Biochemist: The target is a C1q domain-containing protein from Actinacidiphila alni: MPRIVPVMAQKAPGDLITGALWNANVKALGDFLTGTPAFWGYQSSAQAVANATFASITFDTEIIDTEGGHSTATNTSRYVCQVAGTYSVQASVCWATNTSGFRASRITKNGTTVPTSEQIIAPVSGFATTAFTATDVALAVGDYIELGGYQSSGGSLSTTSNGGFDYTSYLRARWESN

The starting minibinder is: SNEDILKKEYTDEEVAAMERDLRKDEKNLAAVKAKTFRDMFGNLATHTDEDIAVLQAQYDKKKEELEVIKKAKQ

Computed backbone of the complex, before any changes:
Amino acid sequence: MPRIVPVMAQKAPGDLITGALWNANVKALGDFLTGTPAFWGYQSSAQAVANATFASITFDTEIIDTEGGHSTATNTSRYVCQVAGTYSVQASVCWATNTSGFRASRITKNGTTVPTSEQIIAPVSGFATTAFTATDVALAVGDYIELGGYQSSGGSLSTTSNGGFDYTSYLRARWESN
Amino acid sequence: SNEDILKKEYTDEEVAAMERDLRKDEKNLAAVKAKTFRDMFGNLATHTDEDIAVLQAQYDKKKEELEVIKKAKQ
């Protein structure tokens, strides 16, 4: 069952604190606050990205997915919100070596760019190029986020994962507040 | 695999979102093939045969996954 953000009941003076009331208010809140919803996925296999066309970056490996909002089998670019709230999101696209054009990253919510999340950088000469982005985003249950990647090298360019884990594409999201 | 795809139950809302995403990719792919696709600056973008193959493969995969999901929900 999906978790909900606990809301403590207002009680009157003299009300009894039963085991059920304790569990519904104190235990539920404590359990939620010590394990808030979180996602962290990354890419271990390269993904080809066409020139001048945003692509949603796919994640084949999960480090954290407390709510099961991501799948490594289908829609592997999406983290689907299971607990409504404002999420802190960090992500990066790791591009294979190429010096032509520019690289960009963004966060999308339901396919639409989250304001201020698009970042554009020049490629690094002689090495992989990472395009980092971060944003907060309000999500209702069923909303999904993705990391968008864009490159303008003039042809297809892959993401890269050097197998060393230091340089890979990833998406992280953590419930921060209501 | 179909078994992997169906490990997750999909709501009607999730399927509708997949259909919208698929239609967006279809439109972009058609524009790329017709050489009418405009990049995020409004300029006509050029695409190699490899670019088209990448976009085609992405579209085909999404379409196949959606078809499997829709059939399972019948």
């Amino acid at each position: 069952m999906p978790r909900i953000v606990p809301v403590m009941a207002q009680k009157a003076p003299g009300d009894l604190i039963t085991g059920a009331l304790w569990n519904a208010n104190v235990k539920a809140l404590g359990d939620f606050l010590t394990g808030t919803p979180a996602f962290w996925g990354y890419q271990s296999s390269a993904q080809a990205v066409a020139n001048a066309t945003f692509a949603s970056i796919t994640f084949d490996t999960e480090i954290i997915d407390t709510e099961g909002g991501h799948s490594t089998a289908t829609n592997t670019s999406r983290y689907v919100c299971q607990v409504a709230g404002t999420y802190s999101v960090q992500a990066s696209v790791c591009w294979a070596t190429n010096t032509s054009g520019f690289r960009a990253s963004r966060i999308t919510k339901n396919g639409t760019t989250v304001p201020t999340s698009e970042q554009i950088i020049a490629p690094v000469s002689g090495f992989a190029t990472t395009a980092f982005t971060a944003t907060d985003v309000a999500l209702a249950v069923g909303d999904y986020i993705e990391l968008g990647g864009y490159q303008s090298s003039g042809g297809s360019l892959s993401t890269t994962s050097n197998g060393g884990f230091d340089y890979t594409s990833y998406l992280r999201a953590r419930w921060e507040s209501n | 695999s179909n078994e992997d795809i169906l490990k997750k139950e999909y709501t009607d809302e999730e399927v509708a979102a997949m259909e919208r995403d698929l239609r967006k990719d279809e439109k972009n792919l058609a524009a790329v093939k017709a050489k009418t696709f405009r990049d995020m600056f409004g300029n006509l973008a050029t695409h190699t045969d490899e670019d088209i193959a990448v976009l085609q493969a992405q579209y085909d995969k999404k379409k196949e996954e959606l078809e499997v999901i829709k059939k399972a929900k019948q």

Structural biologist: Every structure and binding outcome here is a computed prediction, not a measurement.

Biochemist: Binder E65, in helix 3, rests against target T74. Is the E65Y mutant worse at binding than the starting design?

Structural biologist: Yes, it is predicted to be worse. The tyrosine hydrogen-bonds to target N75, and binder F37 meets target T53, but binder I5 and M40 lose contact with target T74 and F54, respectively. Fitting the ring may shift the binder.

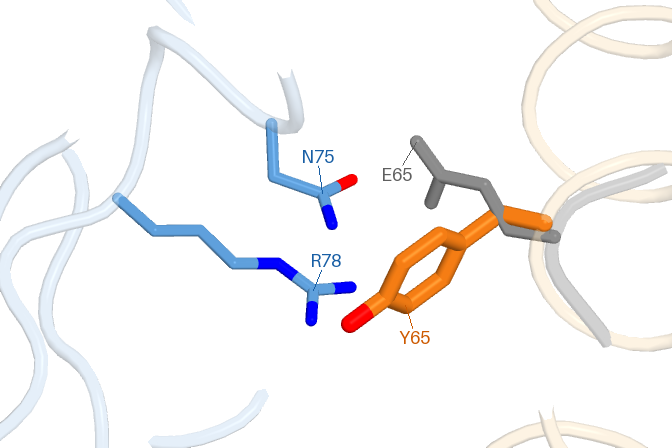
E65Y near target N75 and R78, with the old binder overlaid on the new pose, the old side chain gray, the new one orange and target residues blue. Only one of the repeated predictions is pictured each time, with dashes for its possible hydrogen bonds; the text counts only contacts that most of the models share.

Biochemist: E65K reverses the charge beside target T74. Would swapping to this mutant improve our hit?

Structural biologist: No, it is a large predicted setback. No reliable binding arrangement emerges, so I can only infer that positive charge is unwelcome here.

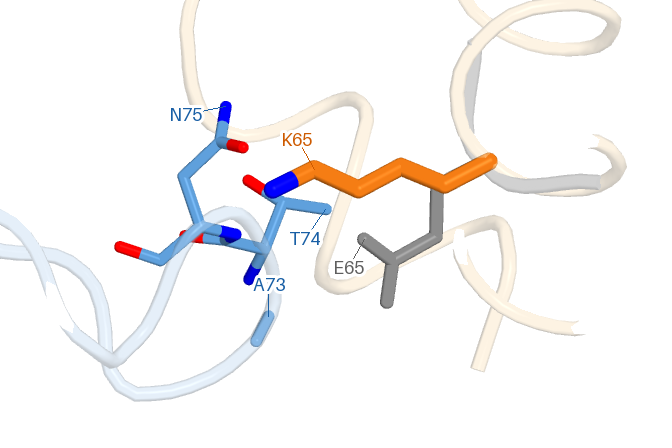
E65K overlaid on the earlier pose, with target A73, T74 and N75.

Biochemist: Binder V54, in helix 3, sits against target A48 and V49. True or false: V54T would outperform the best design so far.

Structural biologist: False, it is expected to underperform. Threonine only grazes target A48 and A50. Binder K8 gains contact with target G142, but binder D51 loses its contacts with target N51 and G155. A hydroxyl probably suits this nonpolar patch less than a methyl does.

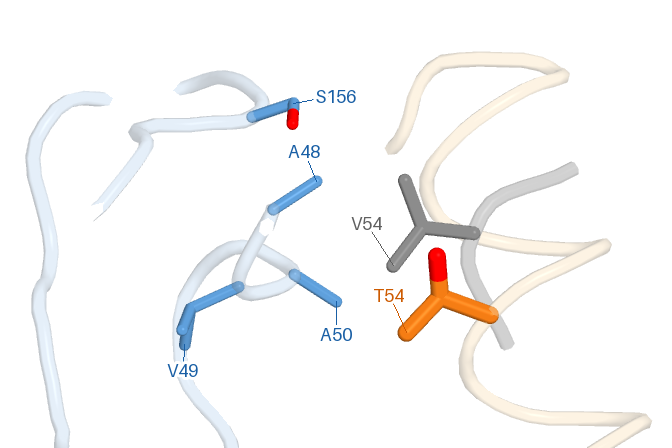
V54T with target A48, V49, A50 and S156.

Biochemist: Next door, binder L55 leans on target A50. Would you call L55M a stronger or weaker binder?

Structural biologist: Neither; predicted binding is comparable. Methionine touches the same alanine, plausibly because it is similarly sized and also nonpolar. Leucine stays.

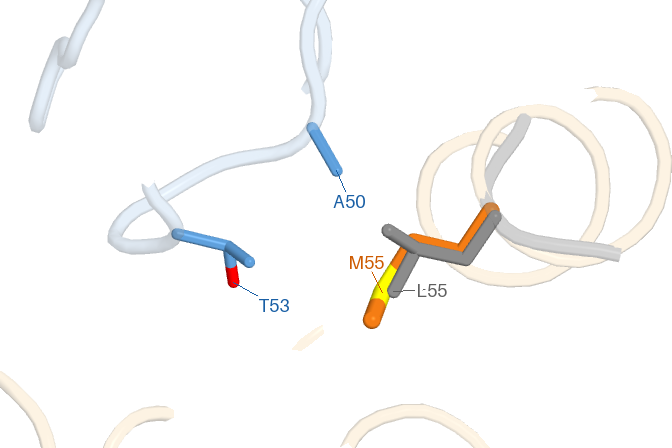
L55M with target A50 and T53.

Biochemist: Binder loop residue Y10 hydrogen-bonds to target T74, which binder E65 also touches. Binder D51, in helix 3, nestles among target A50, N51, G155 and S156, hydrogen-bonding to the backbones of N51 and S156. Is a mutant with Y10S, D51F and E65T going to bind worse?

Structural biologist: Yes, far worse in the prediction, with no dependable placement. Phenylalanine cannot make aspartate's hydrogen bonds, and serine may fall short of the target, but the changes' effects cannot be separated.

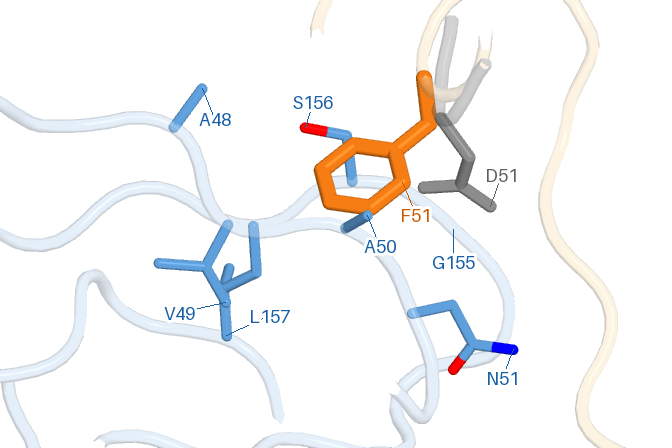
D51F overlaid on the earlier pose, with target A50, N51, G155 and S156.

Biochemist: Binder loop residue F41 lies against target F102. Is F41A worse at binding than the best design so far?

Structural biologist: Yes, it is computed to be worse, and its position on the target is uncertain. Alanine presumably cannot replace the contact between two aromatic rings.

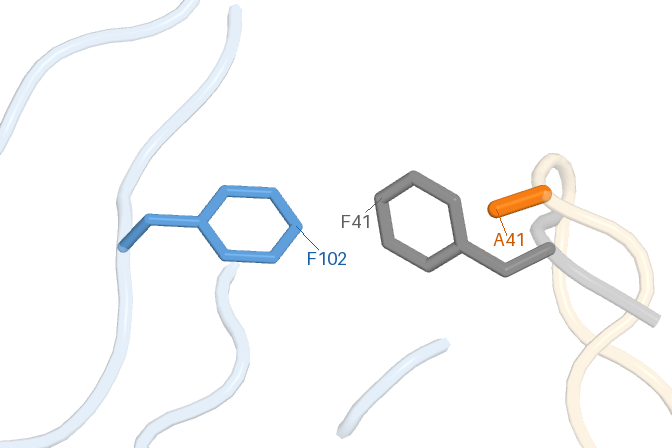
F41A overlaid on the earlier pose, with target F102.

Biochemist: Binder loop residue F37 only brushes target A52 and T53. Would swapping to F37H improve our hit?

Structural biologist: Yes, a predicted improvement, and it carries forward. Histidine settles against target T53, while binder M40 gains contact with target E118 and a backbone hydrogen bond to target Y150. The smaller, more polar ring may let the loop seat more closely.

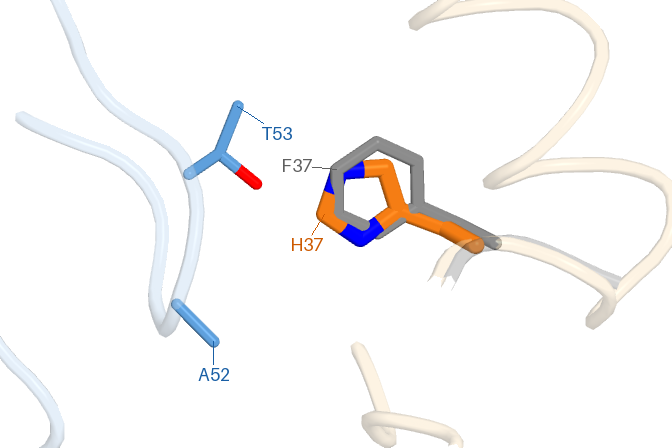
F37H with target A52 and T53.

Biochemist: Binder D51 still hydrogen-bonds to the target backbone at N51 and S156. True or false: D51N would outperform the best design so far.

Structural biologist: False, it is predicted to underperform badly, with no convincing bound arrangement. Asparagine is nearly the same size, which suggests that the charged carboxylate matters, with both oxygens able to accept bonds from backbone NH groups.

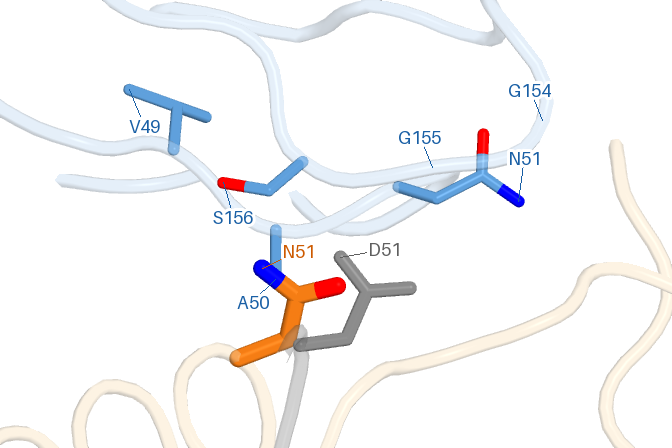
D51N with target A50, N51, G155 and S156.

Biochemist: Binder F41 touches target F102, binder loop residue T48 skims target G154 to S156, and binder E50, in helix 3, meets target S156. Would F41W, T48A and E50N together give a stronger or weaker binder?

Structural biologist: Much weaker, by prediction, and its contacts cannot be trusted. Tryptophan might crowd target F102, or the other changes might unsettle the start of helix 3; this mutant cannot tell us which.

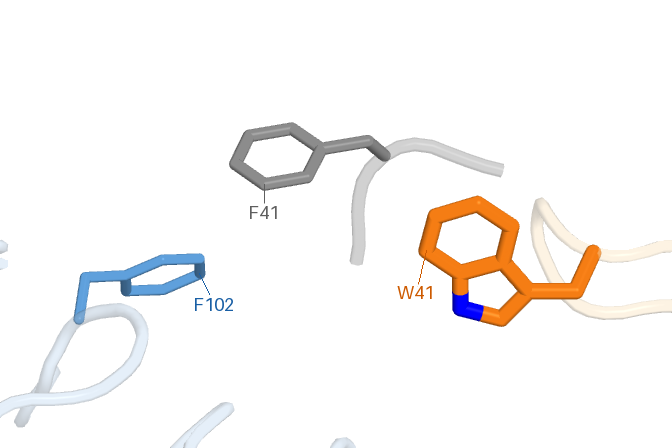
F41W overlaid on the earlier pose, with target F102.

Biochemist: Back at binder L55, against target A50, is L55W going to bind worse?

Structural biologist: Yes, it is expected to be far worse, with no clear docking position. Since methionine is tolerated, the likely problem is the bulk of the rigid indole.

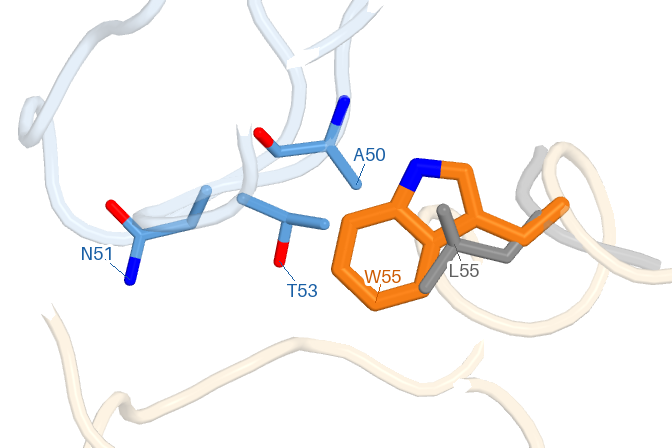
L55W overlaid on the earlier pose, with target A50, N51 and T53.

Biochemist: Binder A17, in helix 2, hardly reaches target R78 and Y144. Is A17S worse at binding than the best design so far?

Structural biologist: No, it is predicted to be better, and is kept alongside H37. Serine hydrogen-bonds to target R78 through both side chain and backbone, and rests on target Y144, so its small hydroxyl probably helps anchor the helix. The hydrogen bond to target T53 passes from binder H47 to H37, and H47 settles against target N51. The gain comes despite binder D21 approaching the similarly charged target E146.

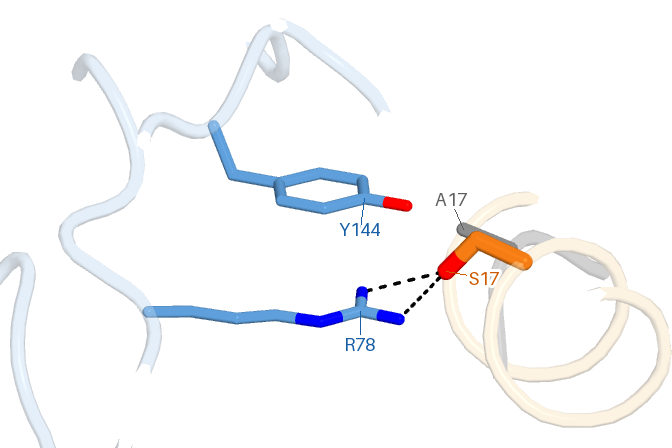
A17S with target R78 and Y144.

Biochemist: Binder loop residue T11 has no consistent contact with the target. Would swapping to T11S improve our hit?

Structural biologist: No, it is modelled as a lateral change. Serine finds no lasting partner either, which may be why losing the methyl matters little. Threonine stays.

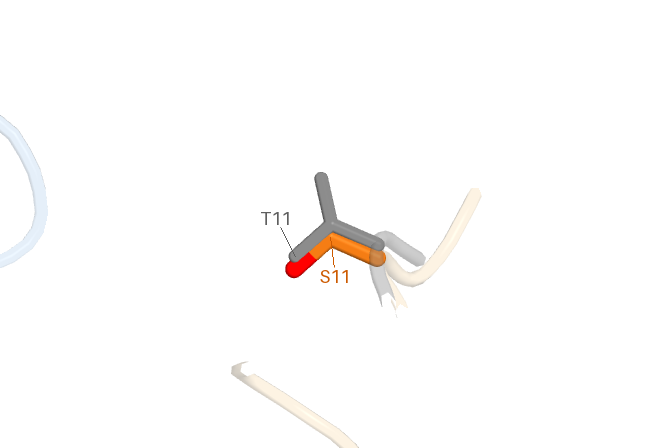
T11S, with no target residue close enough to draw.

Biochemist: Binder D51 bridges the target backbone at N51 and S156. True or false: D51L would outperform the best design so far.

Structural biologist: False, its predicted binding is far poorer, and it cannot be placed reliably. Leucine would likely cover those backbone groups without offering them hydrogen bonds.

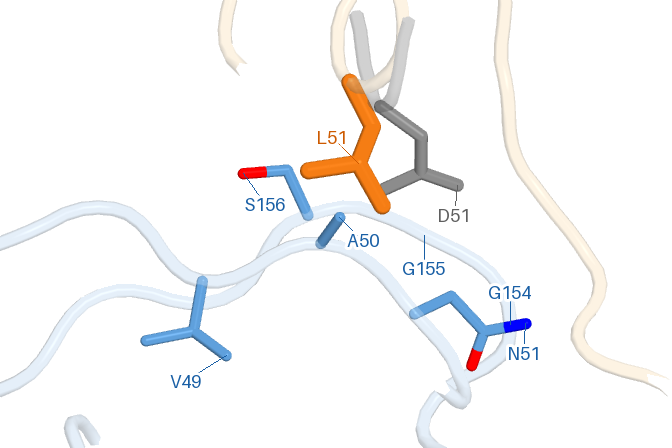
D51L overlaid on the earlier pose, with target A50, N51, G155 and S156.

Biochemist: In binder helix 2, S17 engages target R78 and Y144, and K24 grazes target G111. Binder D51 holds its backbone bridge. Would you call a mutant with S17N, K24T and D51E stronger or weaker?

Structural biologist: Far weaker, as computed, with no trustworthy complex. Glutamate keeps the charge but may be too long for the bridge, though the other changes could also be responsible.

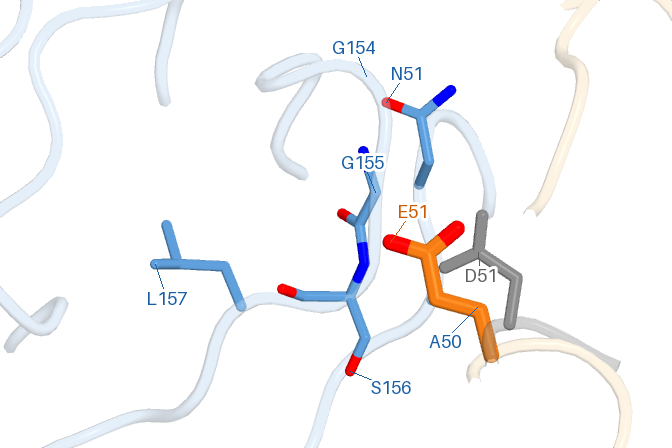
D51E overlaid on the earlier pose, with target A50, N51, G155 and S156.

Biochemist: Binder K24 grazes target G111, binder E65 now only skims target A73, T74 and N75, and binder V68, in helix 3, has no regular target partner. Is a mutant with K24L, E65Q and V68I going to bind worse?

Structural biologist: No, it is predicted to bind better, and all three changes are kept. Binder Q65 hydrogen-bonds to the backbone of target A73, while binder L24 and I68 make no sustained target contact. The new bond may help, but so might effects within the binder's helices, so no single change earns the credit.

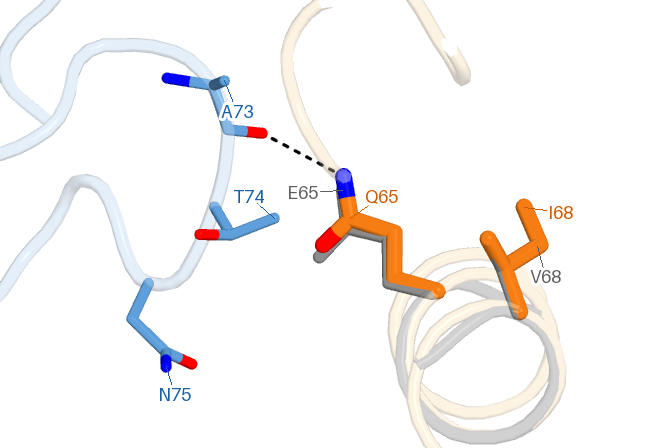
E65Q and V68I with target A73, T74 and N75.

Biochemist: Which design is best overall?

Structural biologist: The one carrying A17S, K24L, F37H, E65Q and V68I, predicted to bind far better than the start: SNEDILKKEYTDEEVASMERDLRLDEKNLAAVKAKTHRDMFGNLATHTDEDIAVLQAQYDKKKEQLEIIKKAKQ

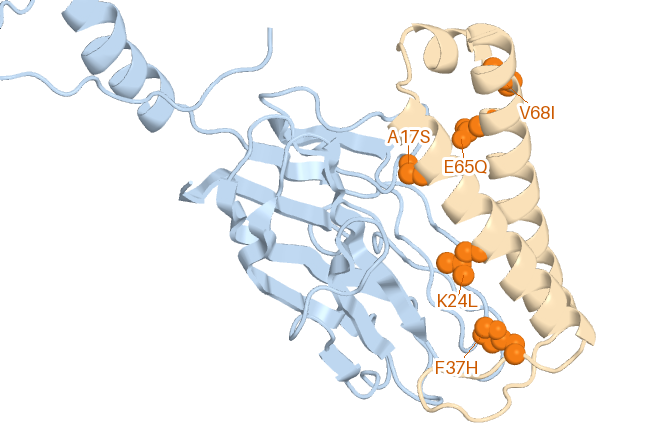
The whole final complex, with the target pale blue, the binder pale orange and side chains that differ from the start as orange spheres.

Biochemist: What does this target want from a binder?

Structural biologist: Most clearly, the predictions favor aspartate at binder position 51, bridging the backbones of the target loops at N51 and S156. Beside it, they favor moderate nonpolar side chains: valine at 54 against target A48 and V49, and leucine or methionine at 55 against target A50.

In the binder's loop, they favor phenylalanine at 41 against target F102, and histidine at 37, which ends up hydrogen-bonded to target A52 and T53. Binder M40 covers target F102, E118, I120 and Y150, though no mutant tests it. Serine at binder position 17 suits target R78 and Y144, while glutamine at 65 is supported only together with binder L24 and I68.

In the binder, the predictions argue against asparagine or leucine at 51, threonine at 54, tryptophan at 55, alanine at 41, and lysine or tyrosine at 65. Overall, they favor preserving the snug nonpolar contacts and adding modest hydrogen-bonding groups where the binder only just reaches the target.